User: The target is the tRNA threonylcarbamoyladenosine biosynthesis protein TsaE, from Bacteria candidate phyla.

Target sequence: MSTDKTLQLSSASFEETEKLGEAIGRQLKGGEVIELTSDLGGGKTTFVRGLARGMGSSDKVASPTFTVSKQYTAGDLRLVHYDFYRLHDPGLLQYELAEFIDDSKIITVVEWADIVHDVLPANRFTLSIKSTGDTSRQITAHVPTSLAYLLSEVS

Starting nanobody, numbered sequentially: DVQLVESGGGLVNPGGSLRLSCAASGRSVSDFNMGWFRQAPGKEREFVVAILKIGLTLDAVSLEGRFTISRDNAKNTVYLQINSLRPEDTAVYYCASGTKSLLDELITPSNWDYWGQGTLVTVSS

Predicted structure:
Amino acid sequence: MSTDKTLQLSSASFEETEKLGEAIGRQLKGGEVIELTSDLGGGKTTFVRGLARGMGSSDKVASPTFTVSKQYTAGDLRLVHYDFYRLHDPGLLQYELAEFIDDSKIITVVEWADIVHDVLPANRFTLSIKSTGDTSRQITAHVPTSLAYLLSEVS
Amino acid sequence: DVQLVESGGGLVNPGGSLRLSCAASGRSVSDFNMGWFRQAPGKEREFVVAILKIGLTLDAVSLEGRFTISRDNAKNTVYLQINSLRPEDTAVYYCASGTKSLLDELITPSNWDYWGQGTLVTVSS
């Protein structure tokens, strides 16, 4: 029996998508796992830019599609952003991911996570971004009750 | 603290469109989450859509995008655009404002602080 919630949001601009990420980022405590799904170029990097800013990071955020991962520092916390789009086999990265997921000072964000699905905890925040126009997006959030605090400043 | 006045309701044909207005006075609409609810005859008041202080929109999943909220800060007014009108959209539509609630609590009328008087939309059969 699930107490998870599904919320449907609309963003009219990249700025609004980034503000969502920023509001969530201010609530991150470490140890959270966030799964991002979308079409290619759907605003996932914009959302992660918001997350990093909300955590207090000054690091420049860029898409990890070609590098597979990027990391951002915010005080004692670290945001690790994986994109498995270009991989059919995670190889040794699945073990690195598992260690990061268990680390209470790391927030792990994963895109295209099918090949690492078994590593991901059931208790994770899932966010799906679908393009509805040039800069507009429909954002669907699947939120376990234990992670509902991440949305406390969105409204 | 804020007063809300809806307008724009009326009789419309199925398939038509209608734009409702919610004029606010006392405080800026940008200081609130602003929402629309509706109450059909014999039914409870139900959530339609809200625009959050940060600009994002919270949608009612069951209404599938036929309802669009917008905000004009210069006119201190919130709008509801209703497209592809159907007879079951017949209801009194209410504007509401609130300052604090968890995102999932915004679908519940008791979590909103200020309400307008409502405007009736009738979709002919």

Expert: All structures and changes in binding described here are predictions, not measurements.

User: What does L52G/L102Y do to the nanobody?

Expert: L52G/L102Y is predicted to bind more weakly. In CDR2, Leu52 rests against the target's Val154, whereas glycine only grazes Ser155. In CDR3, Tyr102 touches the target's Ser152, as leucine did. Binder Ile54 also leaves Val154, so reduced hydrophobic cover there may explain the loss.

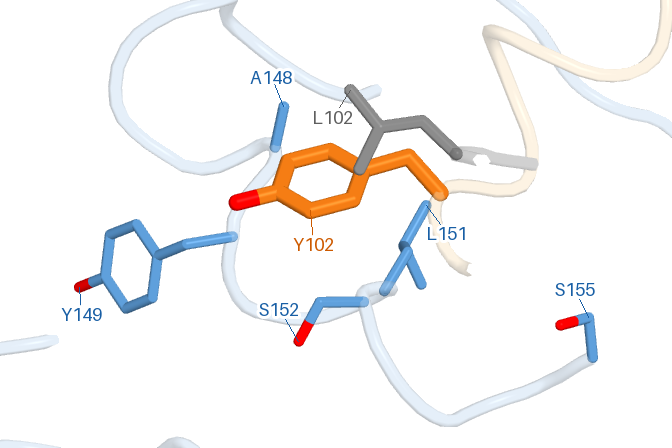
L102Y near the target's Leu151 and Ser152, with the old side chain gray, the new one orange and target residues blue. These views use one predicted model apiece and draw its polar contacts as dashes; the text follows the consensus of the predictions, so the two can differ.

User: And I54S/L102N?

Expert: I54S/L102N is expected to enhance affinity and becomes the running best. CDR2's Ser54 trades isoleucine's packing on the target's Val154 for a hydrogen bond to the Ser155 backbone. Asn102 keeps its contact with target Ser152 and adds a backbone-to-backbone hydrogen bond. Small polar residues may suit the exposed backbone of this C-terminal tail, though neither mutation is tested alone.

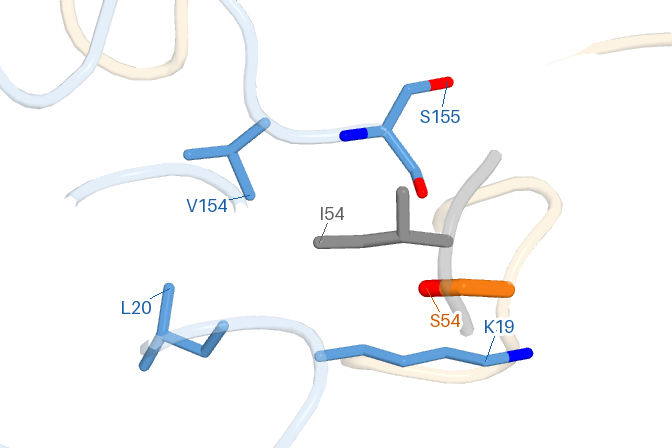
I54S beside the target's Val154 and Ser155.

User: Building on that, what about L52M/L58I?

Expert: L52M/L58I is predicted to bind much more weakly. Met52 keeps the target's Ser155 but loses Val154. In CDR2, Leu58 spans the target's Leu7 and Leu9, while isoleucine reaches only Leu9, and neighbouring binder Asp59 loses its hydrogen bond to Ser10. Both replacements are hydrophobic, so shape probably matters.

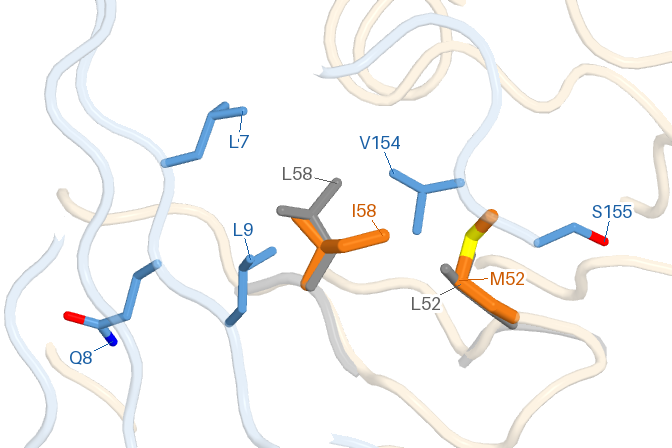
L58I and L52M with the target's Leu7, Leu9, Val154 and Ser155.

User: How does S101D/N102M fare?

Expert: The predicted effect of S101D/N102M is strongly negative, with no reliable binding pose. In the running best, CDR3's Ser101 hydrogen-bonds to the target's Ser152, Glu153 and Val154, while Asn102 holds Ser152. Aspartate would put a negative charge near Glu153, so repulsion is plausible.

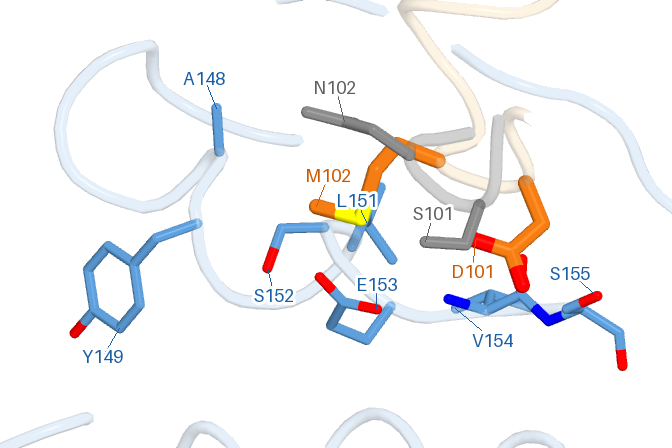
S101D and N102M overlaid on the earlier pose, near target residues Ser152 to Ser155.

User: What happens with L56R/S101R?

Expert: L56R/S101R is expected to reduce affinity sharply. CDR2's Leu56 lies against the target's Leu9 and Ser11. Arginine keeps Leu9 and hydrogen-bonds to the backbone of Ser10, Glu16 and Ser155. Arg101 replaces serine's hydrogen bonds with a salt bridge to target Glu153. However, binder Leu52 loses Val154 and Ser54 loses Ser155, suggesting that the new polar contacts come at the cost of fit along the tail.

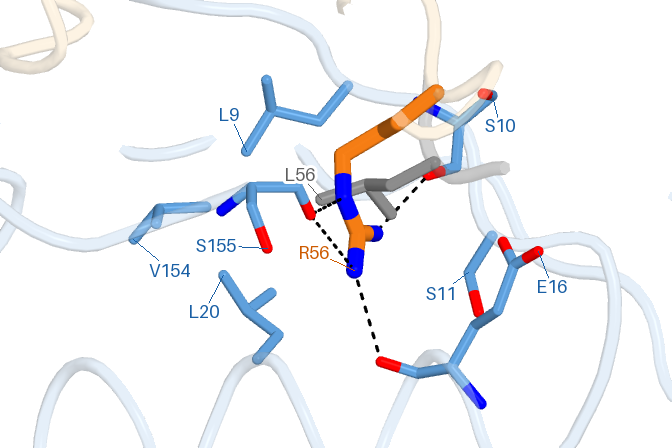
L56R among the target's Leu9, Ser10, Glu16 and Ser155.

User: And L58P/L103P?

Expert: L58P/L103P is predicted to be very harmful, and its placement on the target is uncertain. Leu58 normally covers the target's Leu7 and Leu9. CDR3's Leu103 sits against target Leu9, Leu151 and Val154, and its backbone bonds to Leu151. Prolines would probably shrink this hydrophobic cluster, and they cannot donate backbone hydrogen bonds.

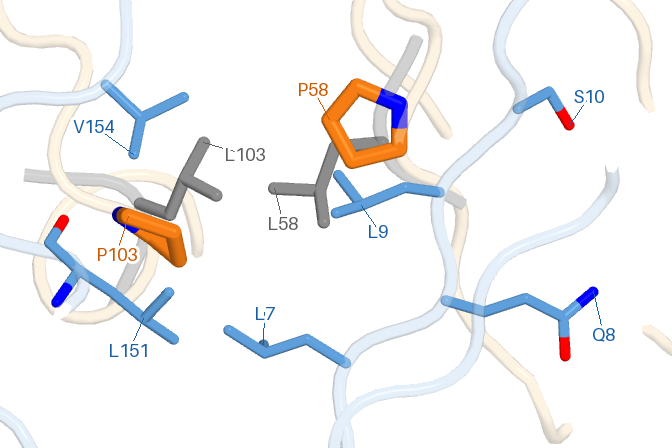
L103P and L58P overlaid on the earlier pose, by the target's Leu7, Leu9 and Leu151.

User: What does the L56H/S101Y step give?

Expert: Much weaker binding is predicted for L56H/S101Y, with no dependable model of the complex. Rigid rings may fit poorly where Leu56 meets the target's Leu9 and Ser11, or where little Ser101 bonds to the tail.

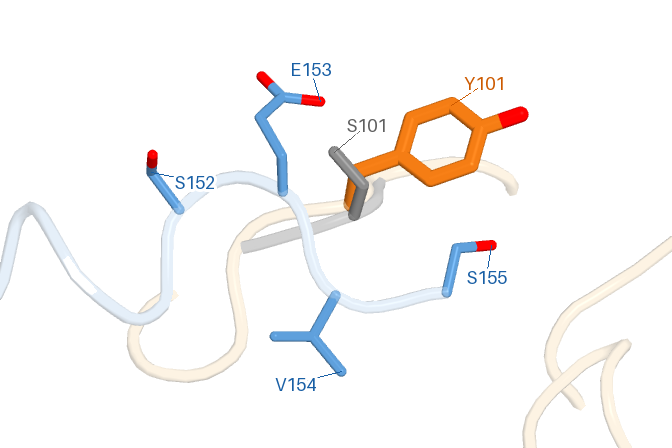
S101Y overlaid on the earlier pose, beside the target's Glu153 and Val154.

User: How about G55I/L103R?

Expert: G55I/L103R is expected to reduce affinity greatly, and no clear pose emerges. CDR2's Gly55 only brushes the target's Glu16. Arg103 would bring a charge among the target's Leu9, Leu151 and Val154, which looks costly, although losing glycine's flexibility could also contribute.

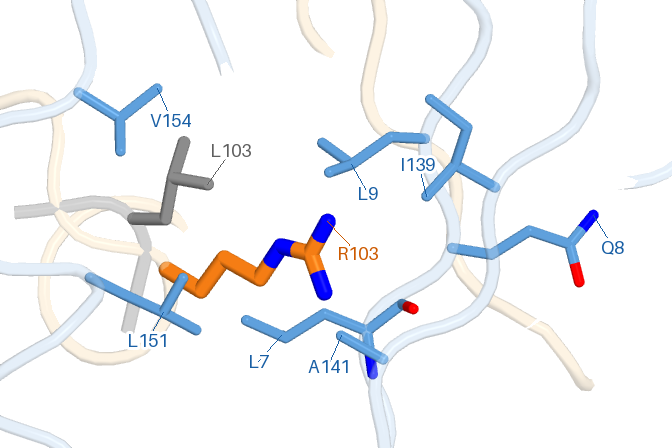
L103R overlaid on the earlier pose, among the target's Leu9, Leu151 and Val154.

User: And S54D/L56D?

Expert: For S54D/L56D the predicted effect is severely negative, again without a trustworthy pose. The mutations replace the serine that bonds to the target's Ser155 and the leucine that touches Leu9. Two carboxylates might also be repelled by nearby target Glu16 and the chain's end.

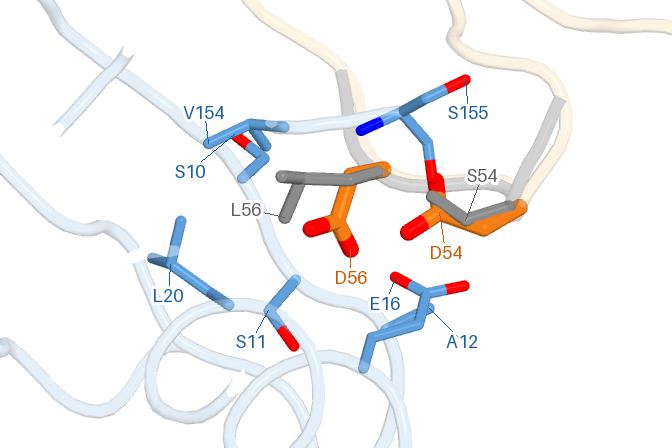
L56D and S54D overlaid on the earlier pose, near the target's Glu16 and Ser155.

User: What about D59T/I107Q?

Expert: D59T/I107Q is predicted to bind more tightly, making it the running best. CDR2's Thr59 keeps the backbone pairing with the target's Gln8 but gives up aspartate's packing there and its hydrogen bond to Ser10. In CDR3, Ile107 has no persistent target contact, and glutamine just grazes Leu7. These contacts don't explain the gain, though threonine generally suits strand-like backbone.

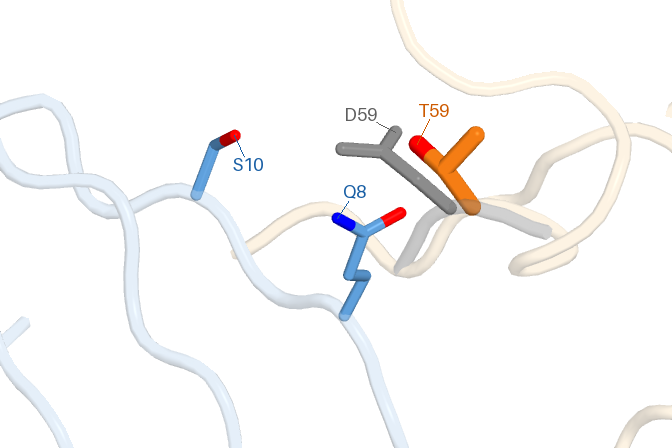
D59T beside the target's Gln8 and Ser10.

User: From there, what does L58H/L103W do?

Expert: L58H/L103W is predicted to be highly harmful, leaving the binding mode unresolved. Both leucines contact the target's Leu7 and Leu9, and Leu103 also reaches Leu151 and Val154. Histidine may be too polar for this patch, or tryptophan too large.

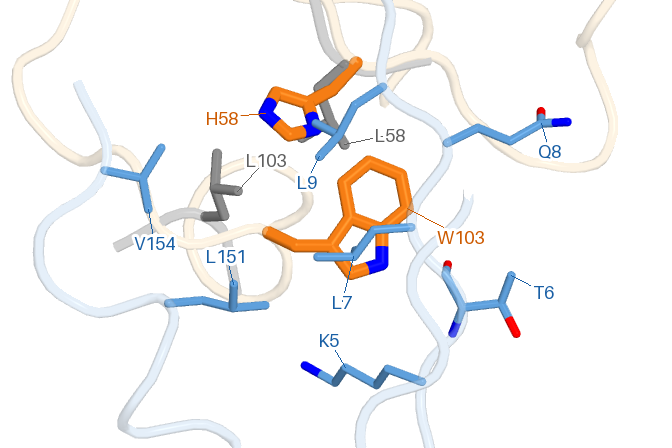
L103W and L58H overlaid on the earlier pose, by the target's Leu7, Leu9 and Leu151.

User: And G55Y/S101N?

Expert: Weaker binding is predicted for G55Y/S101N. Tyr55, like glycine, only skims the target's Ser10 and Glu16, so its ring appears to add little. Asn101 keeps the backbone bond to target Val154 and touches Glu153 and Ser155, but lacks serine's hydrogen bonds to Ser152 and Glu153. The contacts don't settle which mutation is responsible.

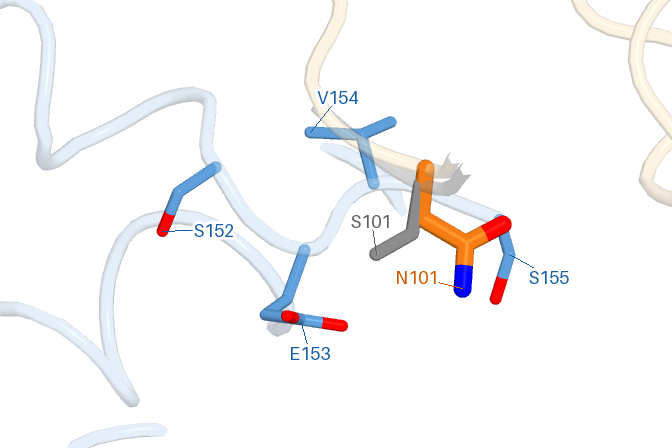
S101N alongside target residues Ser152 to Ser155.

User: How does L58Y/D104G compare?

Expert: L58Y/D104G is expected to reduce affinity substantially. Tyr58 still covers the target's Leu7 and Leu9. In CDR3, Asp104's packing and salt bridge with target Lys5 give way to a backbone hydrogen bond from glycine, and binder Ser101 loses its bond to Glu153. The missing charge pair is a plausible cause, but tyrosine's bulk may matter too.

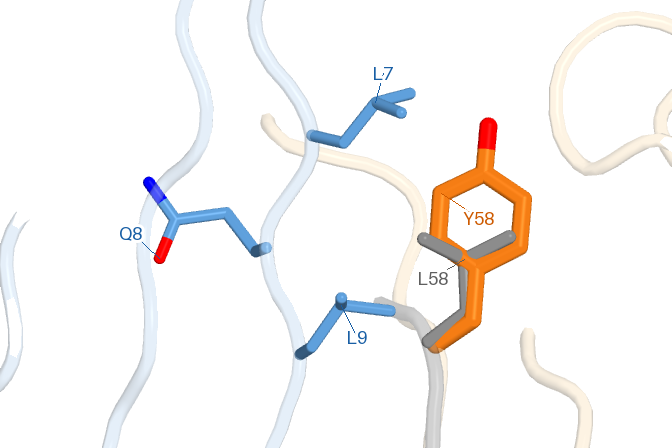
L58Y against the target's Leu7, Gln8 and Leu9.

User: What about L56Y/S101L?

Expert: L56Y/S101L is predicted to bind far more weakly and yields no convincing pose. Tyrosine may crowd Leu56's site by the target's Leu9 and Ser11, while leucine at 101 offers nothing polar to Glu153.

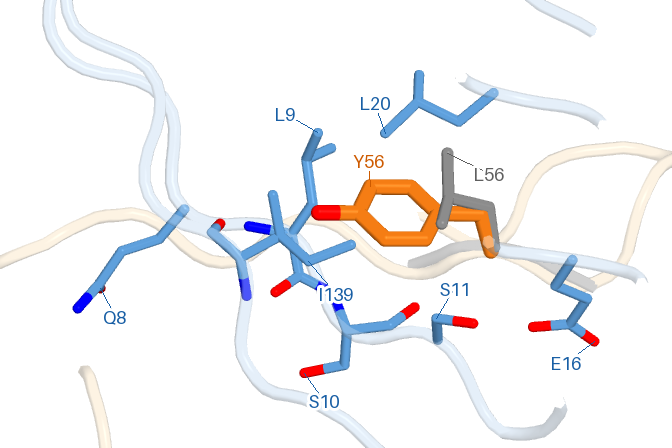
L56Y overlaid on the earlier pose, near the target's Leu9, Ser11 and Leu20.

User: And L52I/S101K?

Expert: L52I/S101K is predicted to be helpful and becomes the running best. Ile52 retains leucine's contacts with the target's Val154 and Ser155. Lys101 loses serine's hydrogen bonds to target Ser152 and Glu153, but keeps the Val154 backbone bond and lies against Glu153 and Ser155. Binder Asp104 stops packing against Lys5. Lysine's charge may complement the acidic tail, although no salt bridge to it appears. Asn101 makes the same contacts in a weaker design, so they alone can't explain the gain.

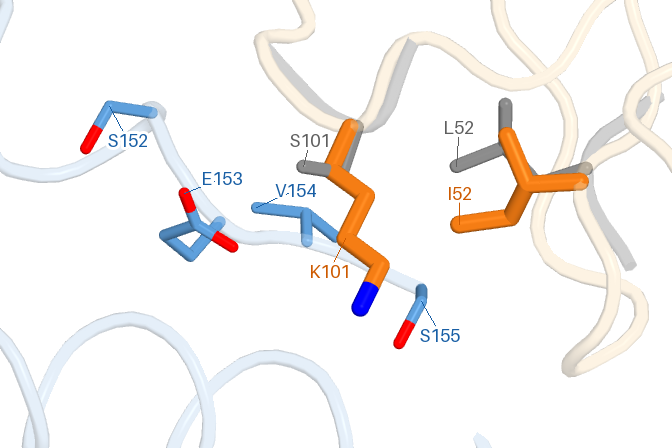
S101K and L52I with the target's Glu153, Val154 and Ser155.

User: Which design is best overall, and what does this target want?

Expert: The best carries L52I/I54S/D59T/S101K/L102N/I107Q. It is predicted to bind much more tightly than the start, with a confidently modelled interface.

Its sequence: DVQLVESGGGLVNPGGSLRLSCAASGRSVSDFNMGWFRQAPGKEREFVVAIIKSGLTLTAVSLEGRFTISRDNAKNTVYLQINSLRPEDTAVYYCASGTKKNLDELQTPSNWDYWGQGTLVTVSS

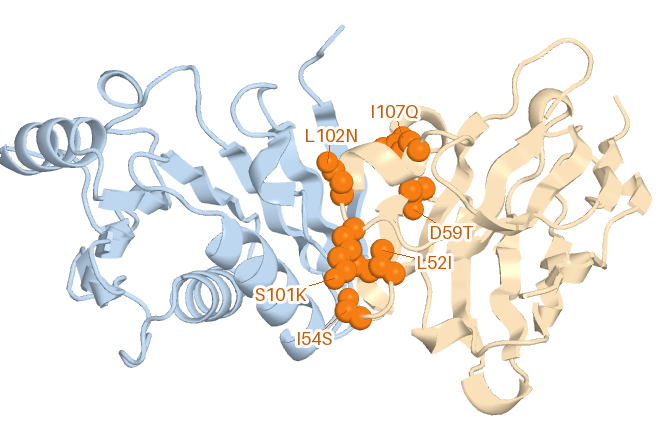
The whole final complex, with the target pale blue, the binder pale orange and the changed side chains as orange spheres.

The predictions favor a binder that grips both the target's N-terminal strand and its C-terminal tail. Binder Thr57 and Thr59 pair with the backbone of Ser10 and Gln8, with framework Val61 resting on Thr6 and Gln8. Binder Lys101, Asn102 and Leu103 pair with the backbone of Val154, Ser152 and Leu151.

Between these edges, the models favor leucines at binder positions 56, 58 and 103, covering the target's Leu7, Leu9, Leu151 and Val154, plus leucine or isoleucine at 52 against Val154. Small polar residues at 54 and 102, lysine at 101, and retained Gly55 and Asp104 complete the preferred design.

The predictions argue against rings or charges at 56 and 103, proline or other substitutes for Leu58, losing the Val154 contact at 52, and acidic residues near Glu16 or Glu153. Because every step pairs two mutations, these single-position preferences remain inferences.